The target was serine O-acetyltransferase from Bacteroidota, possibly a single domain of it.

Target sequence: MCYPIDKYFIIDIHTKLGKGVQLAHPYSTILNAESIGENLYVNHLVTVGEKNGKKPRLGDNVQLHAGCMIIGGITIGSNVEIGAGAVVVKDVPNNAIVVGNPSRVIAYKS

Starting minibinder sequence: EDPMDRWQMPTPLRPGDDFSMELDHEAAILTLVFNDGSTRVIRFVSQNTAIERVRDAEGEAEHTLRRLPQ

Predicted complex (target, then binder):
């Protein structure tokens, strides 16, 4: 059974956003960050959101895969990949590949 | 006074919509370019009013958007 579903992408316009953002089928994705650098890639069901009045900061060339959550006043470095379904509530260093809930770094990009 | 302040921008999507997005804070313009070549360009005139221009294969349309109090 297929339901007609309201499908929206939402961005808080305060978000400082670099160039080159690519959104691939971003159904139910919400972006609410302090800042996001250049070349963000984002899928569906992604939440970038505040916690306790603090918003995330994301660097350049970040990839946010389906269903991941980036929550609170944390810093995500540049050239980071956040795996599908990951729940990220702590800082992520540059070049990291992150998976899981709770999230952990499983590799680094070159 | 930043005319983009206090705006949240919902974007209704059709199945298969992919798009690029640029947000120009200096010009107060949000630009969406969809895979089918259609565009939405939103210029924020004030904290309560924006002008949206939609262009697709059917033609062009312009809409005044009003931010409702929350």
């Amino acid at each position: 059974m297929c339901y007609p579903i309201d499908k929206y992408f939402i961005i808080d316009i305060h978000t400082k956003l670099g160039k080159g953002v690519q959104l691939a089928h971003p159904y139910s994705t919400i972006l609410n960050a302090e800042s996001i650098g250049e070349n963000l890639y984002v899928n569906h069901l992604v939440t970038v959101g505040e916690k306790n009045g603090k918003k995330p900061r994301l660097g350049d060339n970040v990839q946010l895969h389906a269903g991941c959550m980036i929550i609170g006043g944390i810093t995500i470095g540049s050239n980071v990949e956040i795996g599908a379904g990951a729940v990220v509530v702590k800082d992520v260093p540059n070049n990291a590949i992150v998976v899981g809930n709770p999230s952990r770094v499983i590799a680094y990009k070159s | 006074e930043d005319p983009m302040d206090r705006w949240q921008m919902p974007t209704p999507l059709r199945p298969g919509d992919d798009f690029s997005m640029e947000l120009d804070h200096e010009a107060a313009i949000l630009t969406l370019v969809f895979n089918d070549g259609s565009t939405r360009v939103i210029r924020f005139v004030s904290q309560n009013t924006a002008i949206e221009r939609v262009r697709d294969a059917e033609g062009e349309a312009e809409h005044t958007l009003r931010r409702l109090p929350q």

All structures and binding outcomes described here were computed, and none was measured experimentally.

## Trial 1: Phe44 to Leu

Binder Phe44, in the fourth strand, rested against target Ile13. With Phe44 to Leu, the binder was expected to bind less tightly, and the starting design remained the parent sequence. The variant could not be placed reliably on the target. Leucine is also hydrophobic, but may have been too small to replace the ring against Ile13.

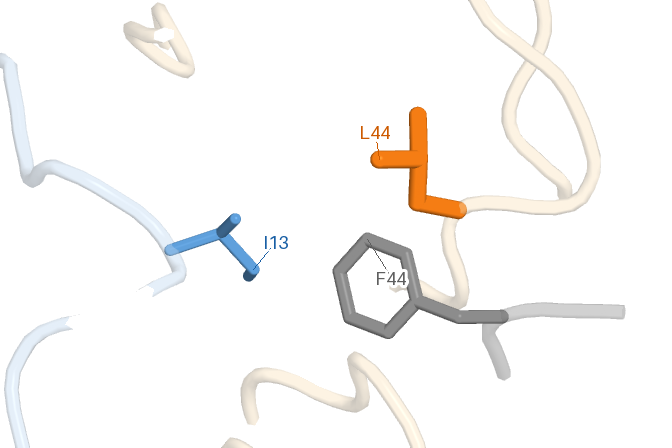
Binder Phe44 to Leu beside target Ile13, with the old side chain in gray, the new one in orange and the target in blue. Throughout, dashed lines are the polar contacts of just the one model drawn; the text counts only contacts that most of the models share.

## Trial 2: Pro12 to Val

Pro12 to Val altered a residue in the binder's first strand that lay against target Tyr8. The mutation was predicted to hurt binding and was dropped. No dependable complex emerged. Proline restricts the backbone and stacks well on aromatic rings, and valine may have served less well in either role.

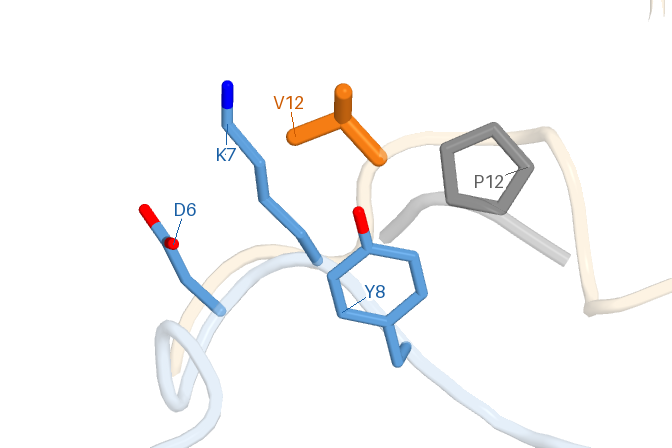
Binder Pro12 to Val near target Asp6, Lys7 and Tyr8.

## Trial 3: Positions 8, 19 and 30

This trial combined Gln8 to Glu, Phe19 to Pro and Leu30 to Asp. Binder Gln8 grazed target Ile11 and Asp12, and binder Leu30 grazed target Ile13. Phe19, in the binder's second strand, contacted target Phe9, Leu23 and Pro26 and paired with the Leu23 backbone.

Predicted engagement with the target faded sharply, and the variant was discarded. Its binding geometry was uncertain. Proline lacks both an aromatic ring and an amide hydrogen for strand pairing, making it a plausible cause, although the added charges could also have contributed.

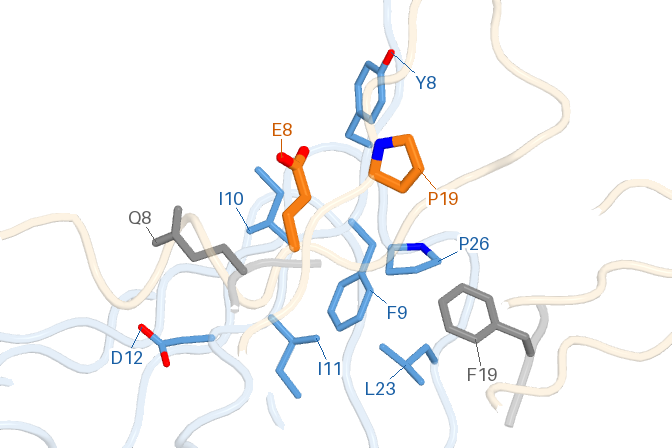
Binder Phe19 to Pro and Gln8 to Glu, overlaid on the parent pose near target Phe9, Ile11, Asp12, Leu23 and Pro26.

## Trial 4: Positions 9 and 13

Met9 to Leu was paired with Leu13 to Ile. Binder Met9 shared backbone hydrogen bonding with target Ile11 and touched target Ile13. Binder Leu13, in a loop, bonded to the backbone of target Lys7 and nestled among Lys7, Tyr8, Pro26 and Tyr27.

The computed effect was weaker binding, so neither mutation was kept. The variant had no well-defined placement. Both mutations preserved hydrophobicity, suggesting that shape mattered at one or both sites.

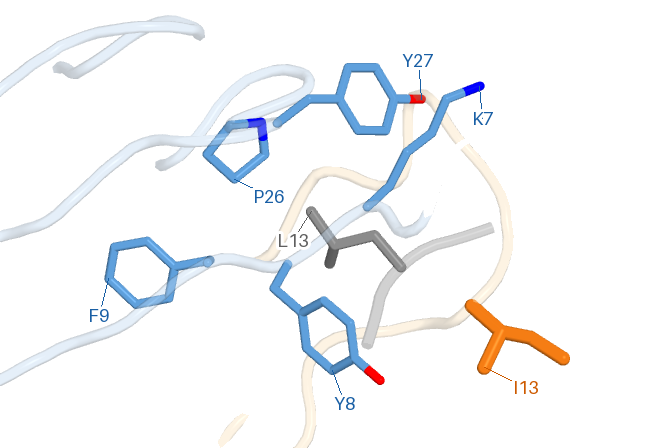
Binder Leu13 to Ile, overlaid on the parent pose among target Lys7, Tyr8, Phe9, Pro26 and Tyr27.

## Trial 5: Leu13 to Glu

Leu13 to Glu changed only the binder residue lodged among target Lys7, Tyr8, Pro26 and Tyr27. With glutamate in place, the binder was predicted to underperform the parent sequence, which was retained. New contacts could not be assigned. Burying a carboxylate among these rings probably cost more than the nearby lysine could repay.

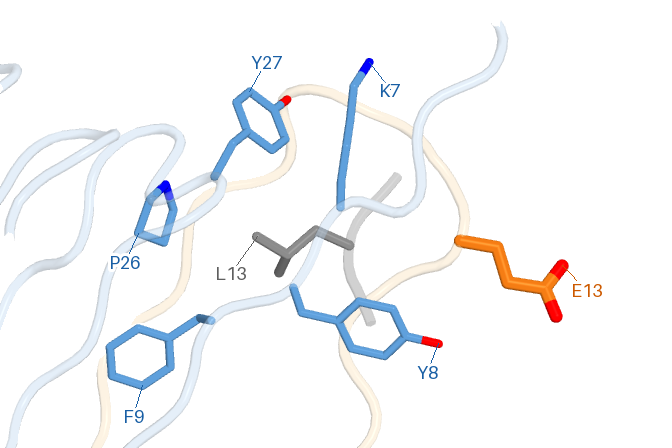
Binder Leu13 to Glu, overlaid on the parent pose among target Lys7, Tyr8, Phe9, Pro26 and Tyr27.

## Trial 6: Asp18 to Ser

Binder Asp18, in the second strand, touched target Ala24 and hydrogen-bonded to the backbone and side chain of target His25. With Asp18 to Ser, the modelled binder appeared to bind more tightly and became the parent sequence.

Serine kept the His25 bonds but lost the Ala24 contact, so the contacts alone did not explain the gain. A small neutral residue may have been easier to desolvate or better suited to a strand.

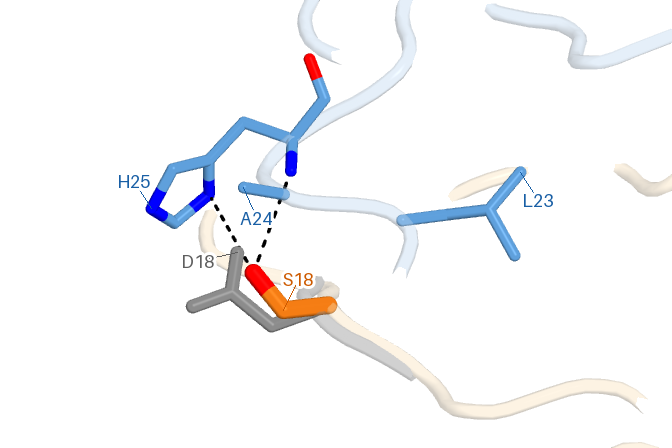
Binder Asp18 to Ser beside target Leu23, Ala24 and His25.

## Trial 7: Trp7 to Val

Binder Trp7, in a loop, lay against target Ile13 and paired with its backbone. With Trp7 to Val, the binder was expected to bind far less tightly, and tryptophan was retained. No trustworthy arrangement of the chains was obtained. Valine can form the same backbone bonds, which pointed to the missing indole surface as the likely cause.

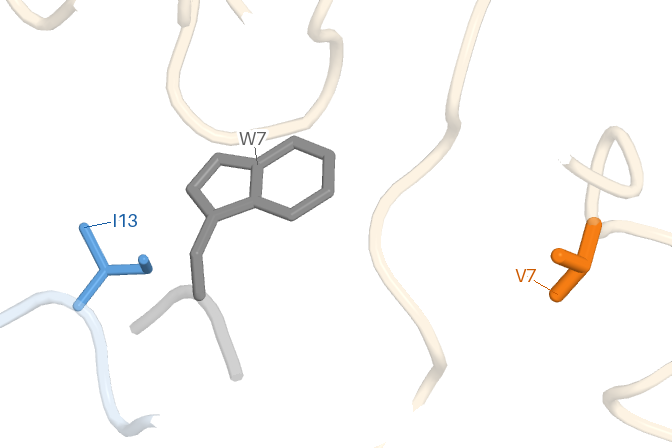
Binder Trp7 to Val, overlaid on the parent pose beside target Ile13.

## Trial 8: Positions 5, 13 and 25

The mutations were Asp5 to Asn, Leu13 to Ile and His25 to Tyr, all in binder loops. Asp5 touched and hydrogen-bonded to target His14, while Leu13 occupied its site by target Tyr8 and Tyr27. Binder His25 contacted target His14 and bonded to the backbone of target Ile13 and Thr15.

The combination was predicted to hurt binding severely and was dropped. The complex was too uncertain to interpret. Disrupted polar contacts around His14 or a poorly fitting isoleucine could have been responsible.

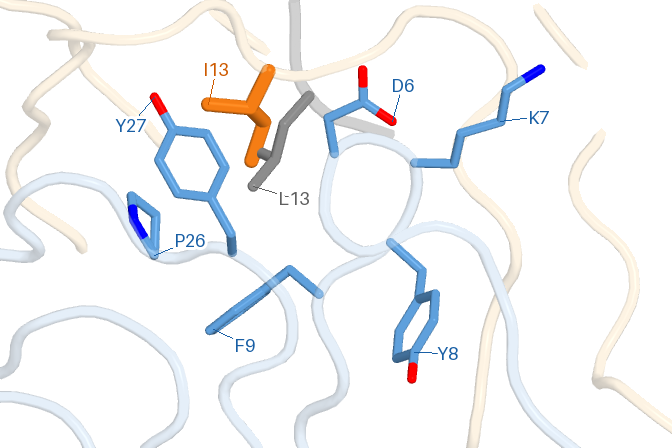
Binder Leu13 to Ile near target Lys7, Tyr8, Phe9, Pro26 and Tyr27.

## Trial 9: Positions 11 and 13

Thr11 to Pro accompanied Leu13 to Glu. Binder Thr11, in the first strand, touched target Phe9 and paired with its backbone, and binder Leu13 sat against target Lys7, Tyr8, Pro26 and Tyr27.

Predicted engagement fell steeply, leaving the parent sequence unchanged. No reliable binding mode was found. The loss exceeded that seen earlier for Leu13 to Glu alone, consistent with proline also interrupting strand pairing.

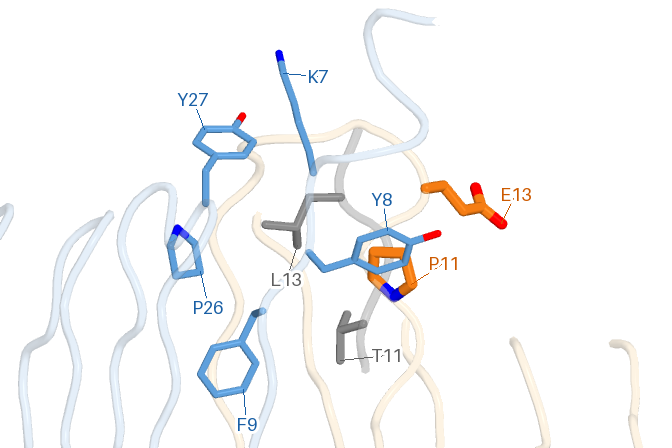
Binder Thr11 to Pro and Leu13 to Glu, overlaid on the parent pose near target Tyr8, Phe9, Pro26 and Tyr27.

## Trial 10: Positions 9, 13 and 18

This trial introduced Met9 to Glu, Leu13 to Trp and Ser18 to Gln. On the target, the original residues had contacted Ile11 and Ile13, the site around Tyr8 and Tyr27, and His25, respectively.

The computed effect was much weaker binding, and the variant was discarded. Its position on the target was unresolved. Charge beside target Ile13 and crowding by the larger side chains were possible causes that could not be separated.

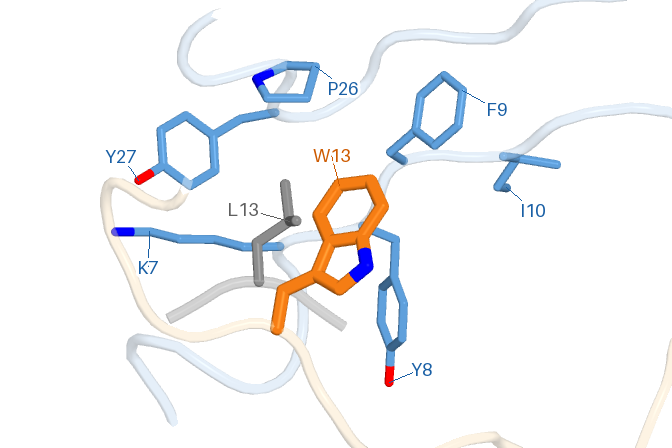
Binder Leu13 to Trp, overlaid on the parent pose near target Lys7, Tyr8, Phe9, Pro26 and Tyr27.

## Trial 11: Positions 11 and 23

Thr11 to Ile was combined with Leu23 to Ile. Binder Thr11 paired with target Phe9, and binder Leu23, in the second strand, touched target Ile13 and Leu17. With both mutations in place, the binder was predicted to outperform the parent sequence, and both were carried forward.

Binder Ile11 preserved the Phe9 contacts, whereas binder Ile23 touched only Leu17. Binder Leu13 now reached target Phe9, and target Ile13 gained contact with binder Leu30 while losing its hydrogen bond to binder His25. A more hydrophobic neighbor for Phe9 and the strand preference of isoleucine may have helped, but neither mutation was tested alone.

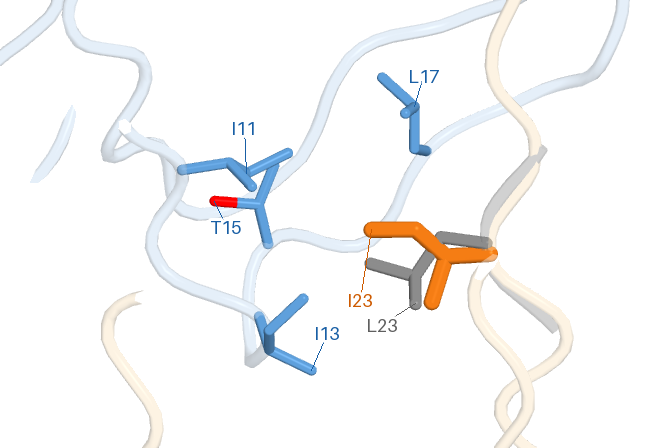
Binder Leu23 to Ile near target Ile11, Ile13, Thr15 and Leu17.

## Trial 12: Positions 2, 9 and 25

The mutations were Asp2 to Gln, Met9 to Trp and His25 to Leu. Binder Asp2 brushed target His14, binder Met9 engaged target Ile11 and Ile13, and binder His25 touched His14 and bonded to the target Thr15 backbone. The modelled variant appeared to bind far less tightly and was not kept.

Gln2 made no stable contact, Trp9 preserved the methionine's contacts, and Leu25 still touched His14 but lost the Thr15 bond. Binder Trp7 and Ile11 gained contacts, while binder Met4, Asp17 and Met21 lost theirs with target Ile13, His25 and Ile11, respectively. The missing polar side chain or displacement by the bulky tryptophan may have been responsible.

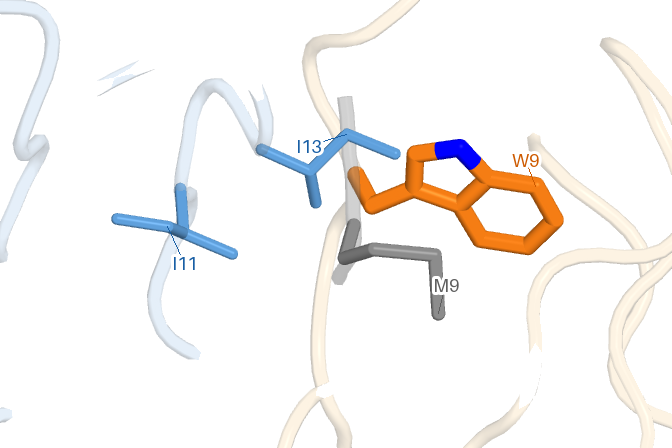
Binder Met9 to Trp beside target Ile11 and Ile13.

## Trial 13: Positions 9, 10 and 13

This trial combined Met9 to Leu, Pro10 to Ile and Leu13 to Glu. Binder Met9 contacted target Ile11 and Ile13, while binder Pro10 and Leu13 both touched target Tyr8, the leucine also reaching Lys7, Phe9, Pro26 and Tyr27.

With these mutations, the binder was expected to bind much less tightly, and the parent sequence stood. No credible complex was obtained. Glu13, already unfavorable alone, probably contributed, but the other effects could not be distinguished.

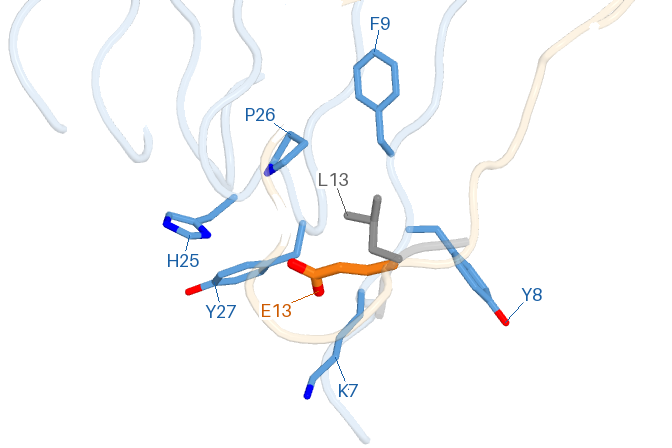
Binder Leu13 to Glu near target Lys7, Tyr8, Phe9, Pro26 and Tyr27.

## Trial 14: Met21 to Ala

Met21 to Ala shortened a residue in the binder's second strand that contacted target Phe9, Ile11, Leu17 and Leu23 and paired with the target Val21 backbone. The mutation was predicted to hurt binding and was dropped.

Alanine kept the backbone pairing but none of the side-chain contacts, and binder Asp17 lost its backbone bond to target His25. A methyl group probably left this hydrophobic patch underfilled.

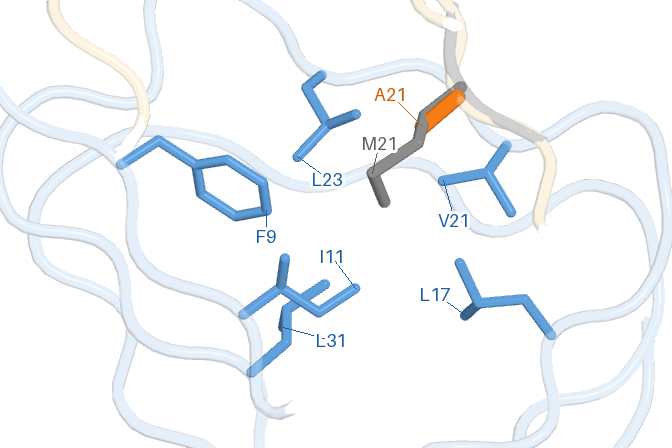
Binder Met21 to Ala among target Phe9, Ile11, Leu17, Val21, Leu23 and Leu31.

## Trial 15: Positions 8, 10 and 48

The mutations were Gln8 to Arg, Pro10 to Ile and Asn48 to Asp. In the binder's first strand, Gln8 touched target Ile10 and Pro10 touched target Tyr8. Asn48, in a binder loop, had no persistent target contact. Predicted engagement intensified, and the variant became the parent sequence.

Arg8 kept the glutamine's contact, the new isoleucine reached both Tyr8 and Ile10 of the target, and Asp48 still had no stable partner there. Binder Asp17 lost a backbone bond to target His25. Broader nonpolar contact and a more regular strand may have helped, although the charge changes could also have mattered.

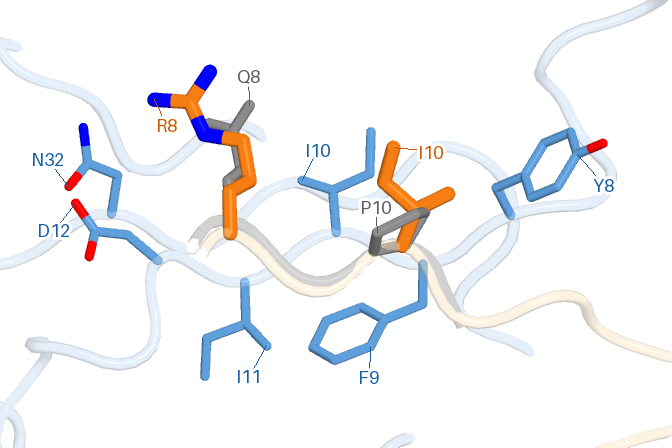
Binder Gln8 to Arg and Pro10 to Ile near target Tyr8, Ile10, Asp12 and Asn32.

## Trial 16: Phe19 to Trp

Phe19 to Trp enlarged the binder ring that lay against target Phe9, Leu23 and Pro26. The computed effect was far weaker binding, and phenylalanine was retained.

Tryptophan preserved those contacts and the backbone pairing with Leu23. Binder Asp17 regained its bond to target His25, while binder Leu13 lost contact with target Phe9. These modest changes did not readily explain so large a loss, though the larger ring may have crowded the site.

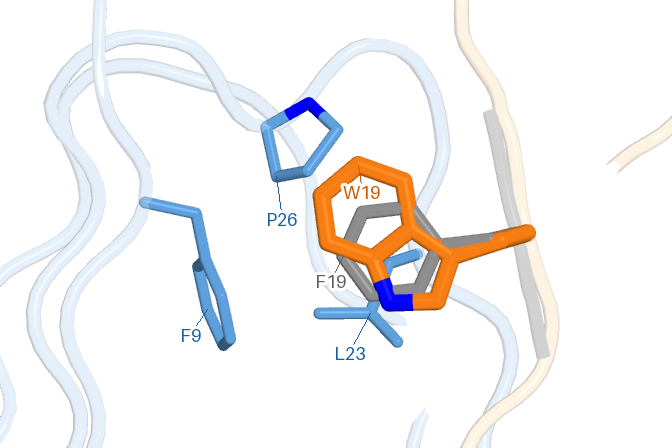
Binder Phe19 to Trp against target Phe9, Leu23 and Pro26.

## Final design and target preferences

The best design came from trial 15 and carried Gln8 to Arg, Pro10 to Ile, Thr11 to Ile, Asp18 to Ser, Leu23 to Ile and Asn48 to Asp. Its interface was modelled with confidence, and its predicted binding was far better than that of the starting design.

Final sequence: EDPMDRWRMIIPLRPGDSFSMEIDHEAAILTLVFNDGSTRVIRFVSQDTAIERVRDAEGEAEHTLRRLPQ

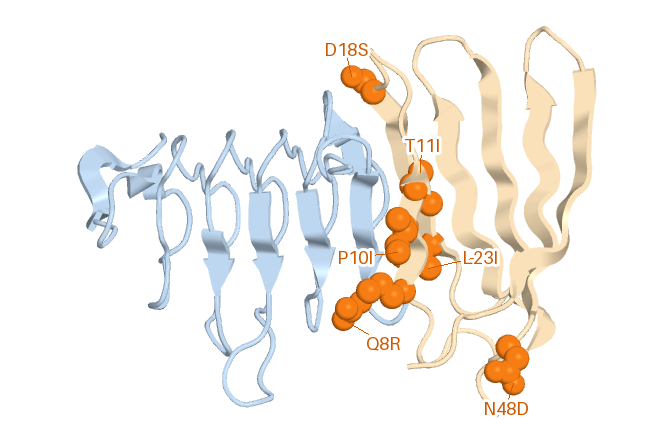
The final complex, with the target in pale blue, the binder in pale orange and side chains that differ from the start as orange spheres.

The predictions favored backbone pairing supported by closely fitted hydrophobic side chains. Binder positions 7, 9, 11 and 13 paired along target residues 7 to 13, and binder positions 17, 19 and 21 along target residues 21 to 25. Single mutations supported keeping Trp7 and Phe44 against target Ile13, Pro12 against target Tyr8, Leu13 by target Pro26 and Tyr27, and Phe19 and Met21 against target Phe9 and Leu23. Isoleucines at binder positions 10, 11 and 23, like Arg8 and Asp48, were favored only as parts of combinations.

Among polar residues, small, neutral Ser18 was preferred to aspartate beside target His25. Binder Asp5 and His25 supplied hydrogen bonds to target His14 and Thr15, though neither was varied alone. The predictions argued against negative charge at binder position 13, smaller side chains at 7, 21 and 44, and a larger ring at 19, and, less conclusively, against proline at the pairing positions 11 and 19.